The target is a DUF5615 domain-containing protein from Bryobacterales: MLTLLDENLPHSLRRLLKGHDVRTAAYQGWAGLTNGALLKAAEDAGFEVIVTADRGIRYQQNRRNSRVALIVLSDNDESVITSNADAILAAMRMAQPGAIVWVDLTE

The starting design is a 76-residue minibinder: MTKDQKKIIRRLEKAGFRGAAEELKRYLKDNPDAEDPKGDFMRKAFSSPEFKRKMKEAFGDEYPTRMLEFQAIVNQ

Backbone model:
Amino acid sequence: MLTLLDENLPHSLRRLLKGHDVRTAAYQGWAGLTNGALLKAAEDAGFEVIVTADRGIRYQQNRRNSRVALIVLSDNDESVITSNADAILAAMRMAQPGAIVWVDLTE
Amino acid sequence: MTKDQKKIIRRLEKAGFRGAAEELKRYLKDNPDAEDPKGDFMRKAFSSPEFKRKMKEAFGDEYPTRMLEFQAIVNQ
């Protein structure tokens, strides 16, 4: 899936999400966009998934006309994410268009 | 509760999520006018150390997989 990483996530996650076309918000020039603006930019660019650690994302925003799925991580620490890459991949496989999937990354 | 909500509760119970299903059921009954009560419940649950602790106690090492299964059923 064409996947966007929020700017607060470690770059190494791009390599860990094998089988997906993963791009960072910073590389797209979208650093600093709010959740609503980021969602719209990703939608307009054809992204299917956004991965974020921003717990402020509202479920209602995703259920309207957006088909972009949100994967919301409980932690953005690189070591925690590296230890939990399989859980993130599993969340991406189960995500339906416009869904929000929460991933509790704890050790 | 709607027919779809009842179906979700029944599936959660069958999949072994009786405690979490009961919490969702009570939330749906207490919030009949909510625009997106399932989404609201999931956000609350994921922000709740108590909810997460109960799920971890119930499922041990299977907790990450079981939490995703729970969400798949709720989001159907």

The site spans target strand residue W102, the loop at D104 and a neighboring helix bearing A90, A91 and M94. The binder meets it with helices 3, 4 and 5. All structures and outcomes here come from computation, and none has been measured. Each candidate places mutations in the parent, the best binder so far, and is compared with it.

Problem 1. Binder loop residue E35 only grazes target R64. What does E35N do?

Solution. The prediction is essentially unchanged, and the parent stays. N35 has no lasting contact with the target, which suggests that the glutamate's charge contributes little.

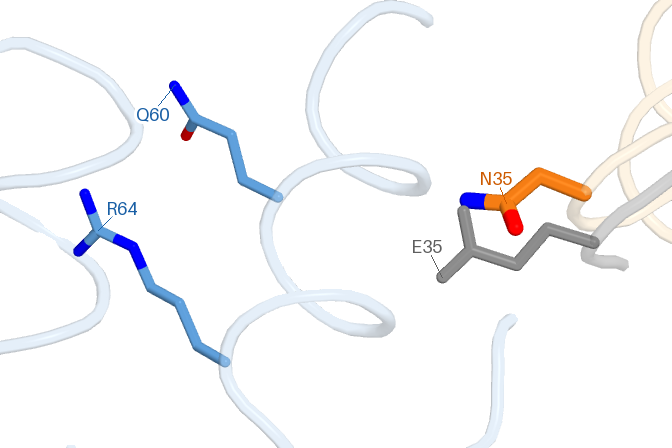
E35N near target Q60 and R64, with the old side chain gray, the new one orange and target residues blue. These views use one predicted model apiece and draw its polar contacts as dashes; the discussion ignores those that don't recur across predictions.

Problem 2. M42, in binder helix 3, rests against target W102. How does M42W fare?

Solution. It brings a large predicted loss, and the binder cannot be reliably placed. A rigid indole may not fit where flexible methionine does.

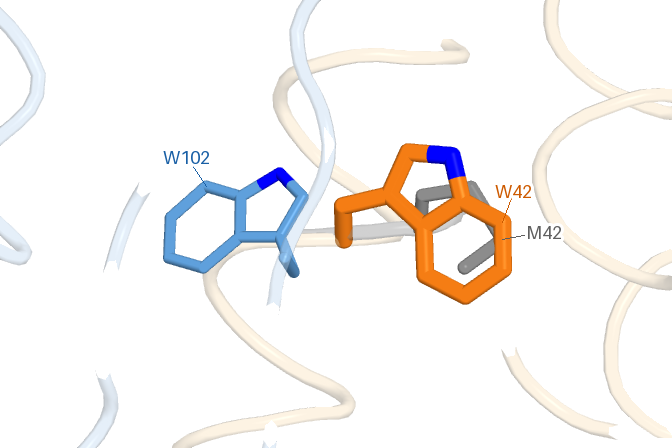
M42W beside target W102.

Problem 3. D40, in binder helix 3, brushes target Q60. What follows from reversing its charge with D40K?

Solution. The result is a predicted loss, with no dependable binding arrangement. So faint a contact does not explain this, though a positive charge may be unwelcome near the target's arginines.

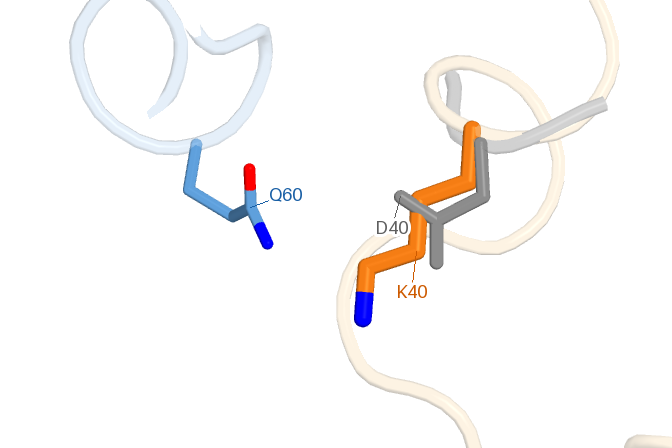
D40K laid onto the parent's pose, with target Q60.

Problem 4. Q71, in binder helix 5, lies against target W102 and hydrogen bonds to its backbone. What is the effect of Q71F?

Solution. A large predicted loss follows, leaving the complex uncertain. Phenylalanine's side chain cannot make that hydrogen bond, a likely cause.

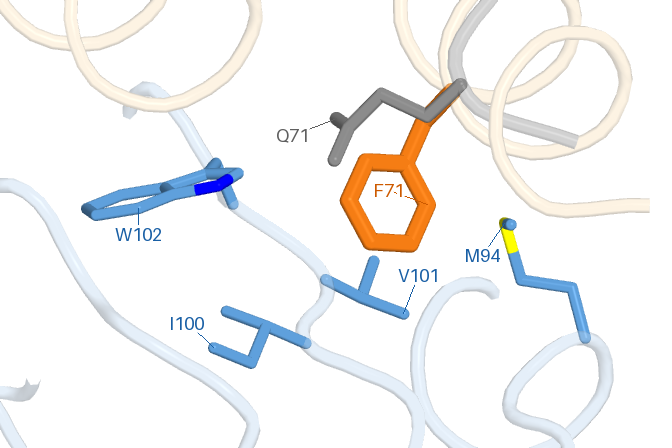
Q71F laid onto the parent's pose, with target M94, I100, V101 and W102.

Problem 5. Binder D40 skims target Q60, while binder Q71 bonds to the backbone of target W102. What happens with D40E+Q71F?

Solution. The pair gives a large predicted loss and no trustworthy placement. Q71F does as much alone, so the longer acid evidently fails to rescue it, and the effect of D40E itself is unknown.

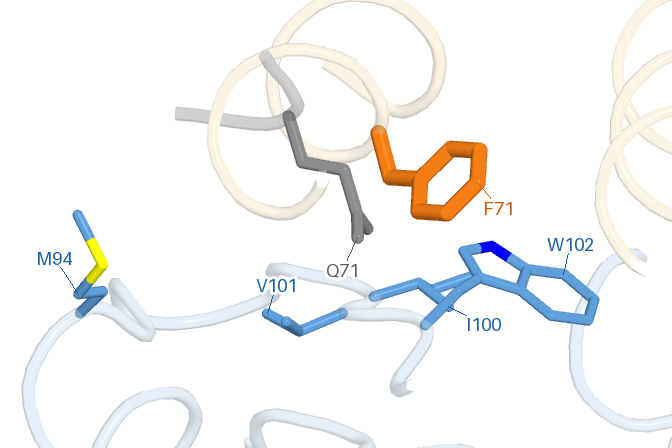
The Q71F mutation of this pair, with target M94, I100, V101 and W102.

Problem 6. F46, in binder helix 3, nestles against target S74, W102, V103 and D104. How does F46H compare?

Solution. This candidate shows a predicted loss. H46 keeps target W102 and hydrogen bonds through its own backbone to target R55, but the other packing disappears, as does the salt bridge from binder K56 to target D104. The smaller, more polar ring probably covers this patch less well.

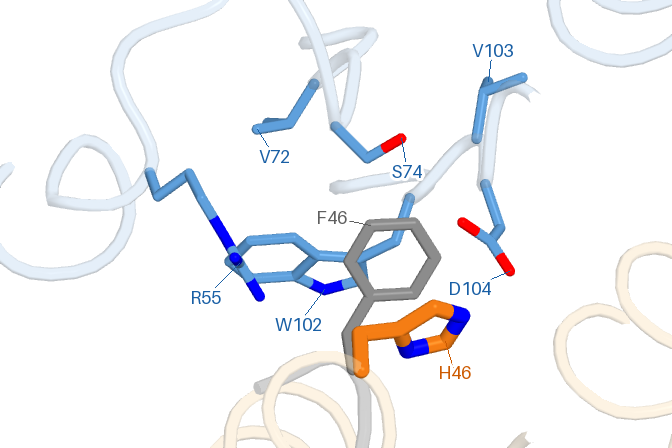
F46H among target R55, S74, W102, V103 and D104.

Problem 7. Q71R puts arginine in place of the binder glutamine that bonds to the backbone of target W102. What results?

Solution. The predicted loss is large, and no clear binding mode emerges. Arginine can donate hydrogen bonds, so polarity alone seems insufficient: the length and geometry of the neutral amide probably matter.

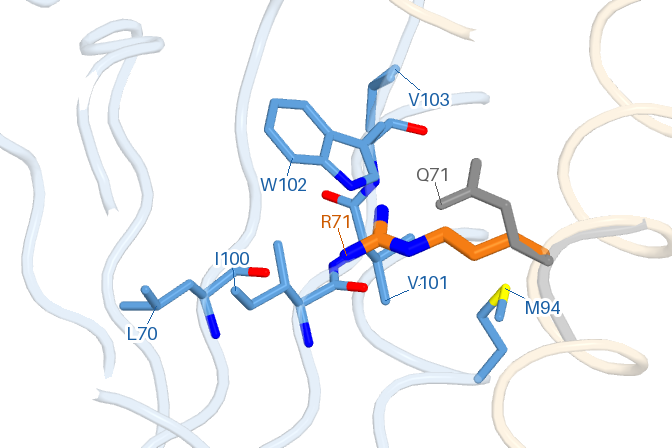
Q71R laid onto the parent's pose, with target L70, M94 and I100 to V103.

Problem 8. Binder loop residue D36 makes glancing contact with target Q60. What does D36M do?

Solution. It causes a large predicted loss, with the binder's position in doubt. The old contact cannot account for that, but aspartate may support the loop's shape or supply useful negative charge.

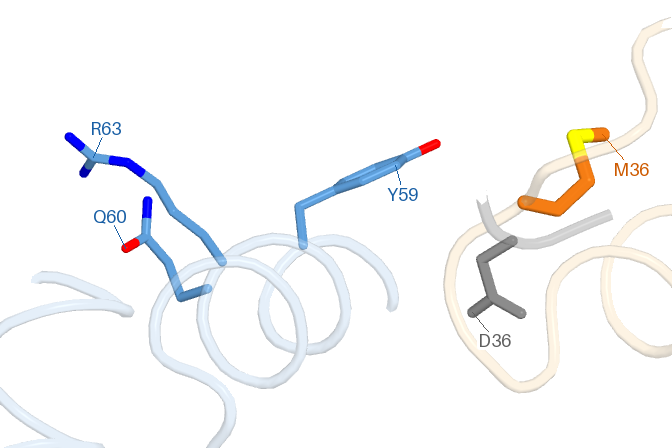
D36M near target Y59, Q60 and R63.

Problem 9. D40G removes the binder side chain that lightly meets target Q60. How does this candidate fare?

Solution. There is a large predicted loss and no reliable pose. Glycine may loosen helix 3, and, like lysine at this position, it removes a negative charge that may be useful.

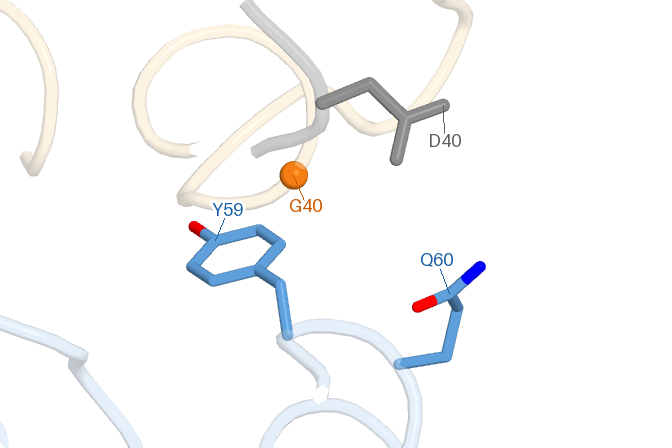
D40G laid onto the parent's pose, with target Y59 and Q60.

Problem 10. Binder Q71 both contacts target W102 and bonds to its backbone. What comes of the smaller side chain in Q71V?

Solution. Valine yields a large predicted loss, and the docking is unresolved. Excess bulk therefore seems unlikely to be the whole story here, whereas losing the amide fits every replacement so far.

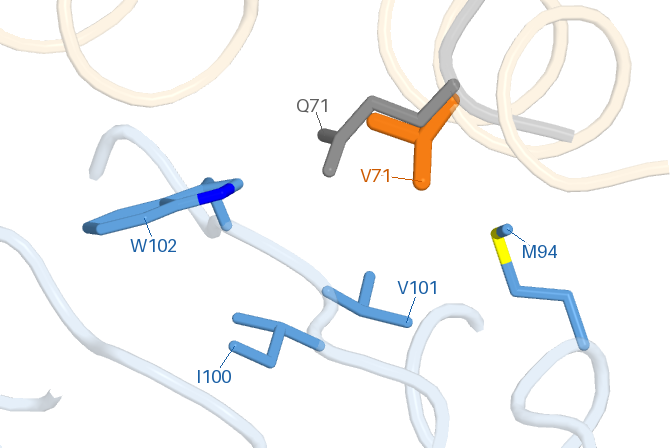
Q71V laid onto the parent's pose, with target M94, I100, V101 and W102.

Problem 11. Q71Y offers a ring and a hydroxyl where the binder's amide meets the backbone of target W102. What is the outcome?

Solution. It is another large predicted loss, without a convincing complex. Aromatic, charged and small branched replacements all fare badly, pointing to a specific fit between glutamine and the target strand.

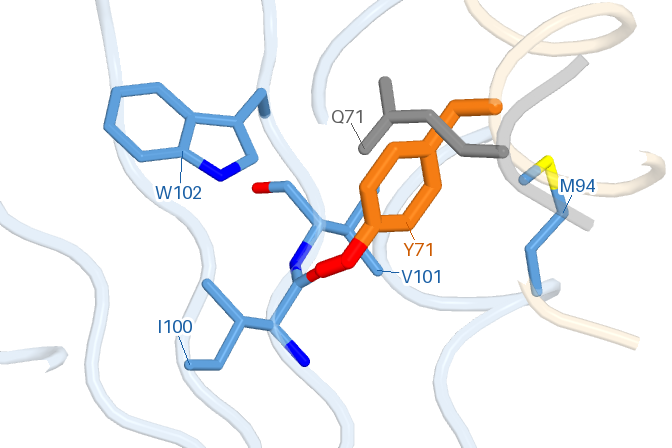
Q71Y with target M94, I100, V101 and W102.

Problem 12. R43, in binder helix 3, leans on target W102, and L68, in binder helix 5, covers target A90, A91 and M94. What does R43E+L68V do?

Solution. The pair earns a predicted gain and becomes the parent. E43 retains target W102, forms salt bridges with target R55 and R58, and also lies against R58. V68 keeps target A90 and A91 but gives up M94. Elsewhere, binder D36 and D40 gain salt bridges to target R58 and binder S47 hydrogen bonds to target R55, while binder K56 loses its bridge to target D104.

Exchanging a positive charge for a negative one beside two arginines plausibly lets this whole stretch engage. Neither mutation is tested alone, however, so the credit cannot be assigned.

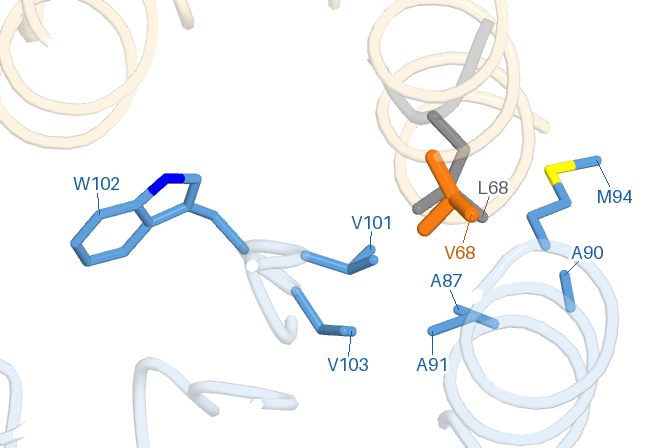
The L68V mutation of this pair, with target A87, A90, A91, M94 and V101 to V103.

Problem 13. Binder E43 now pairs with target R55 and R58 and touches W102, while K56, in binder helix 4, scarcely reaches target D104 and T106. How does E43F+K56Y compare?

Solution. A large predicted loss results, and the placement becomes uncertain. Removing the glutamate's salt bridges is a likely cause, though the tyrosine may contribute.

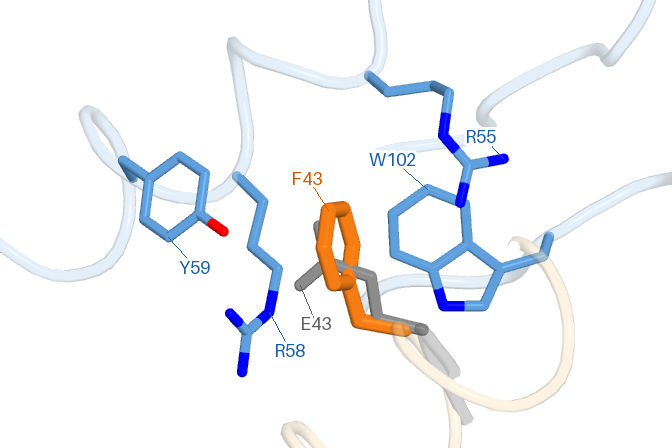
The E43F mutation of this pair, with target R55, R58, Y59 and W102.

Problem 14. S47, in binder helix 3, hydrogen bonds to target R55. What follows from S47Y?

Solution. The mutation registers a predicted loss. Y47 settles against target R55 and W102 but lacks the hydrogen bond, and the added packing apparently does not compensate.

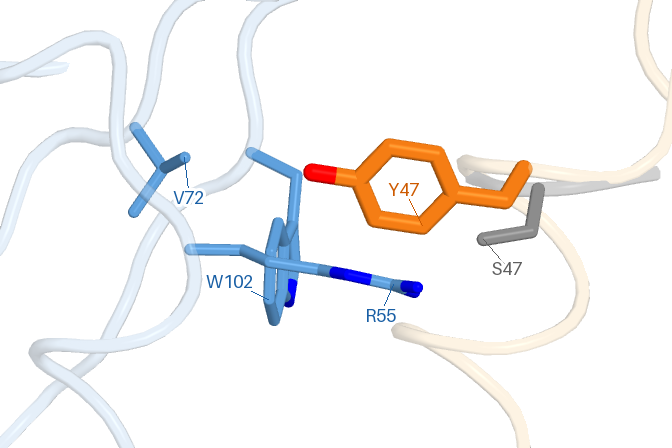
S47Y with target R55, V72 and W102.

Problem 15. T65, in binder helix 5, has only marginal contact with target D86 and A87. What does T65L do?

Solution. It gives a predicted gain and is carried forward. L65 still only grazes those residues, along with target A90. Binder E43 trades its salt bridge to target R55 for a hydrogen bond from its own backbone, and binder F46 loses target S74 and V103. These contacts do not readily explain the gain; leucine's stronger preference for helices may help.

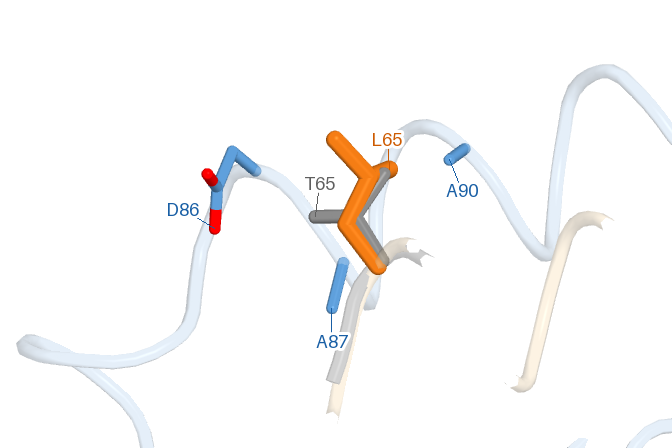
T65L near target D86, A87 and A90.

Problem 16. P64, in binder helix 5, sits against target T106. How does P64T fare?

Solution. A predicted gain makes this candidate the parent. T64 contacts target A87 and L105 and hydrogen bonds to the backbone of target D104, while binder E43 stops packing against target R58. Unlike proline, threonine can donate hydrogen bonds, which probably helps fasten the helix to the target loop.

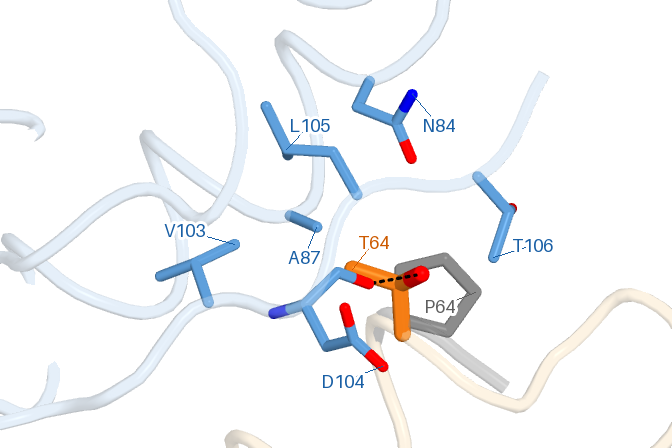
P64T with target A87, D104, L105 and T106.

The best design overall carries R43E+P64T+T65L+L68V, a large predicted gain over the start, and has a confidently modelled interface: MTKDQKKIIRRLEKAGFRGAAEELKRYLKDNPDAEDPKGDFMEKAFSSPEFKRKMKEAFGDEYTLRMVEFQAIVNQ

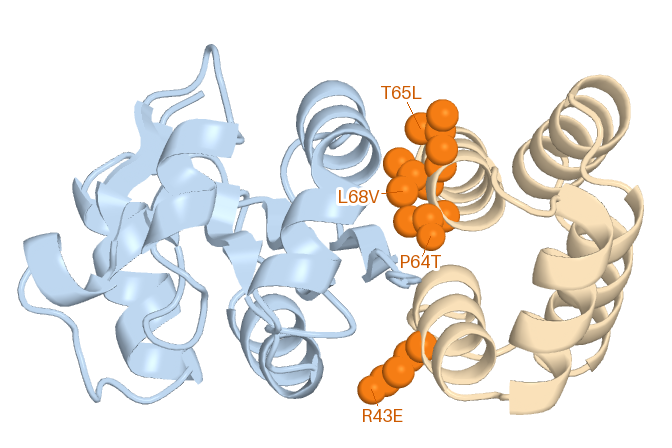
The final complex, with the target pale blue, the binder pale orange and side chains that differ from the start as orange spheres.

The predictions favor a binder that holds the target strand and its adjoining loop with both packing and polar bonds. Around target W102, that means glutamine at binder position 71 for the backbone bond and phenylalanine at 46 for cover. Target D104 takes a salt bridge from binder K52 and hydrogen bonds from binder Y63 and T64, while binder N75 bonds to the backbone of target I100. Positions 52, 63 and 75 are untested by mutation.

On one flank, the models favor acids at binder 36, 40 and 43 facing target R58, and a small polar serine at 47 facing target R55. On the other, binder V68 supplies compact hydrophobic contact with target A90, A91, V101 and V103, binder E69 and A72 lie against target M94, and leucine is preferred to threonine at binder 65.

For predicted binding, the changes to avoid in the binder are replacing Q71, removing those acids, putting histidine at 46, and introducing bulky rings at 42 or 47.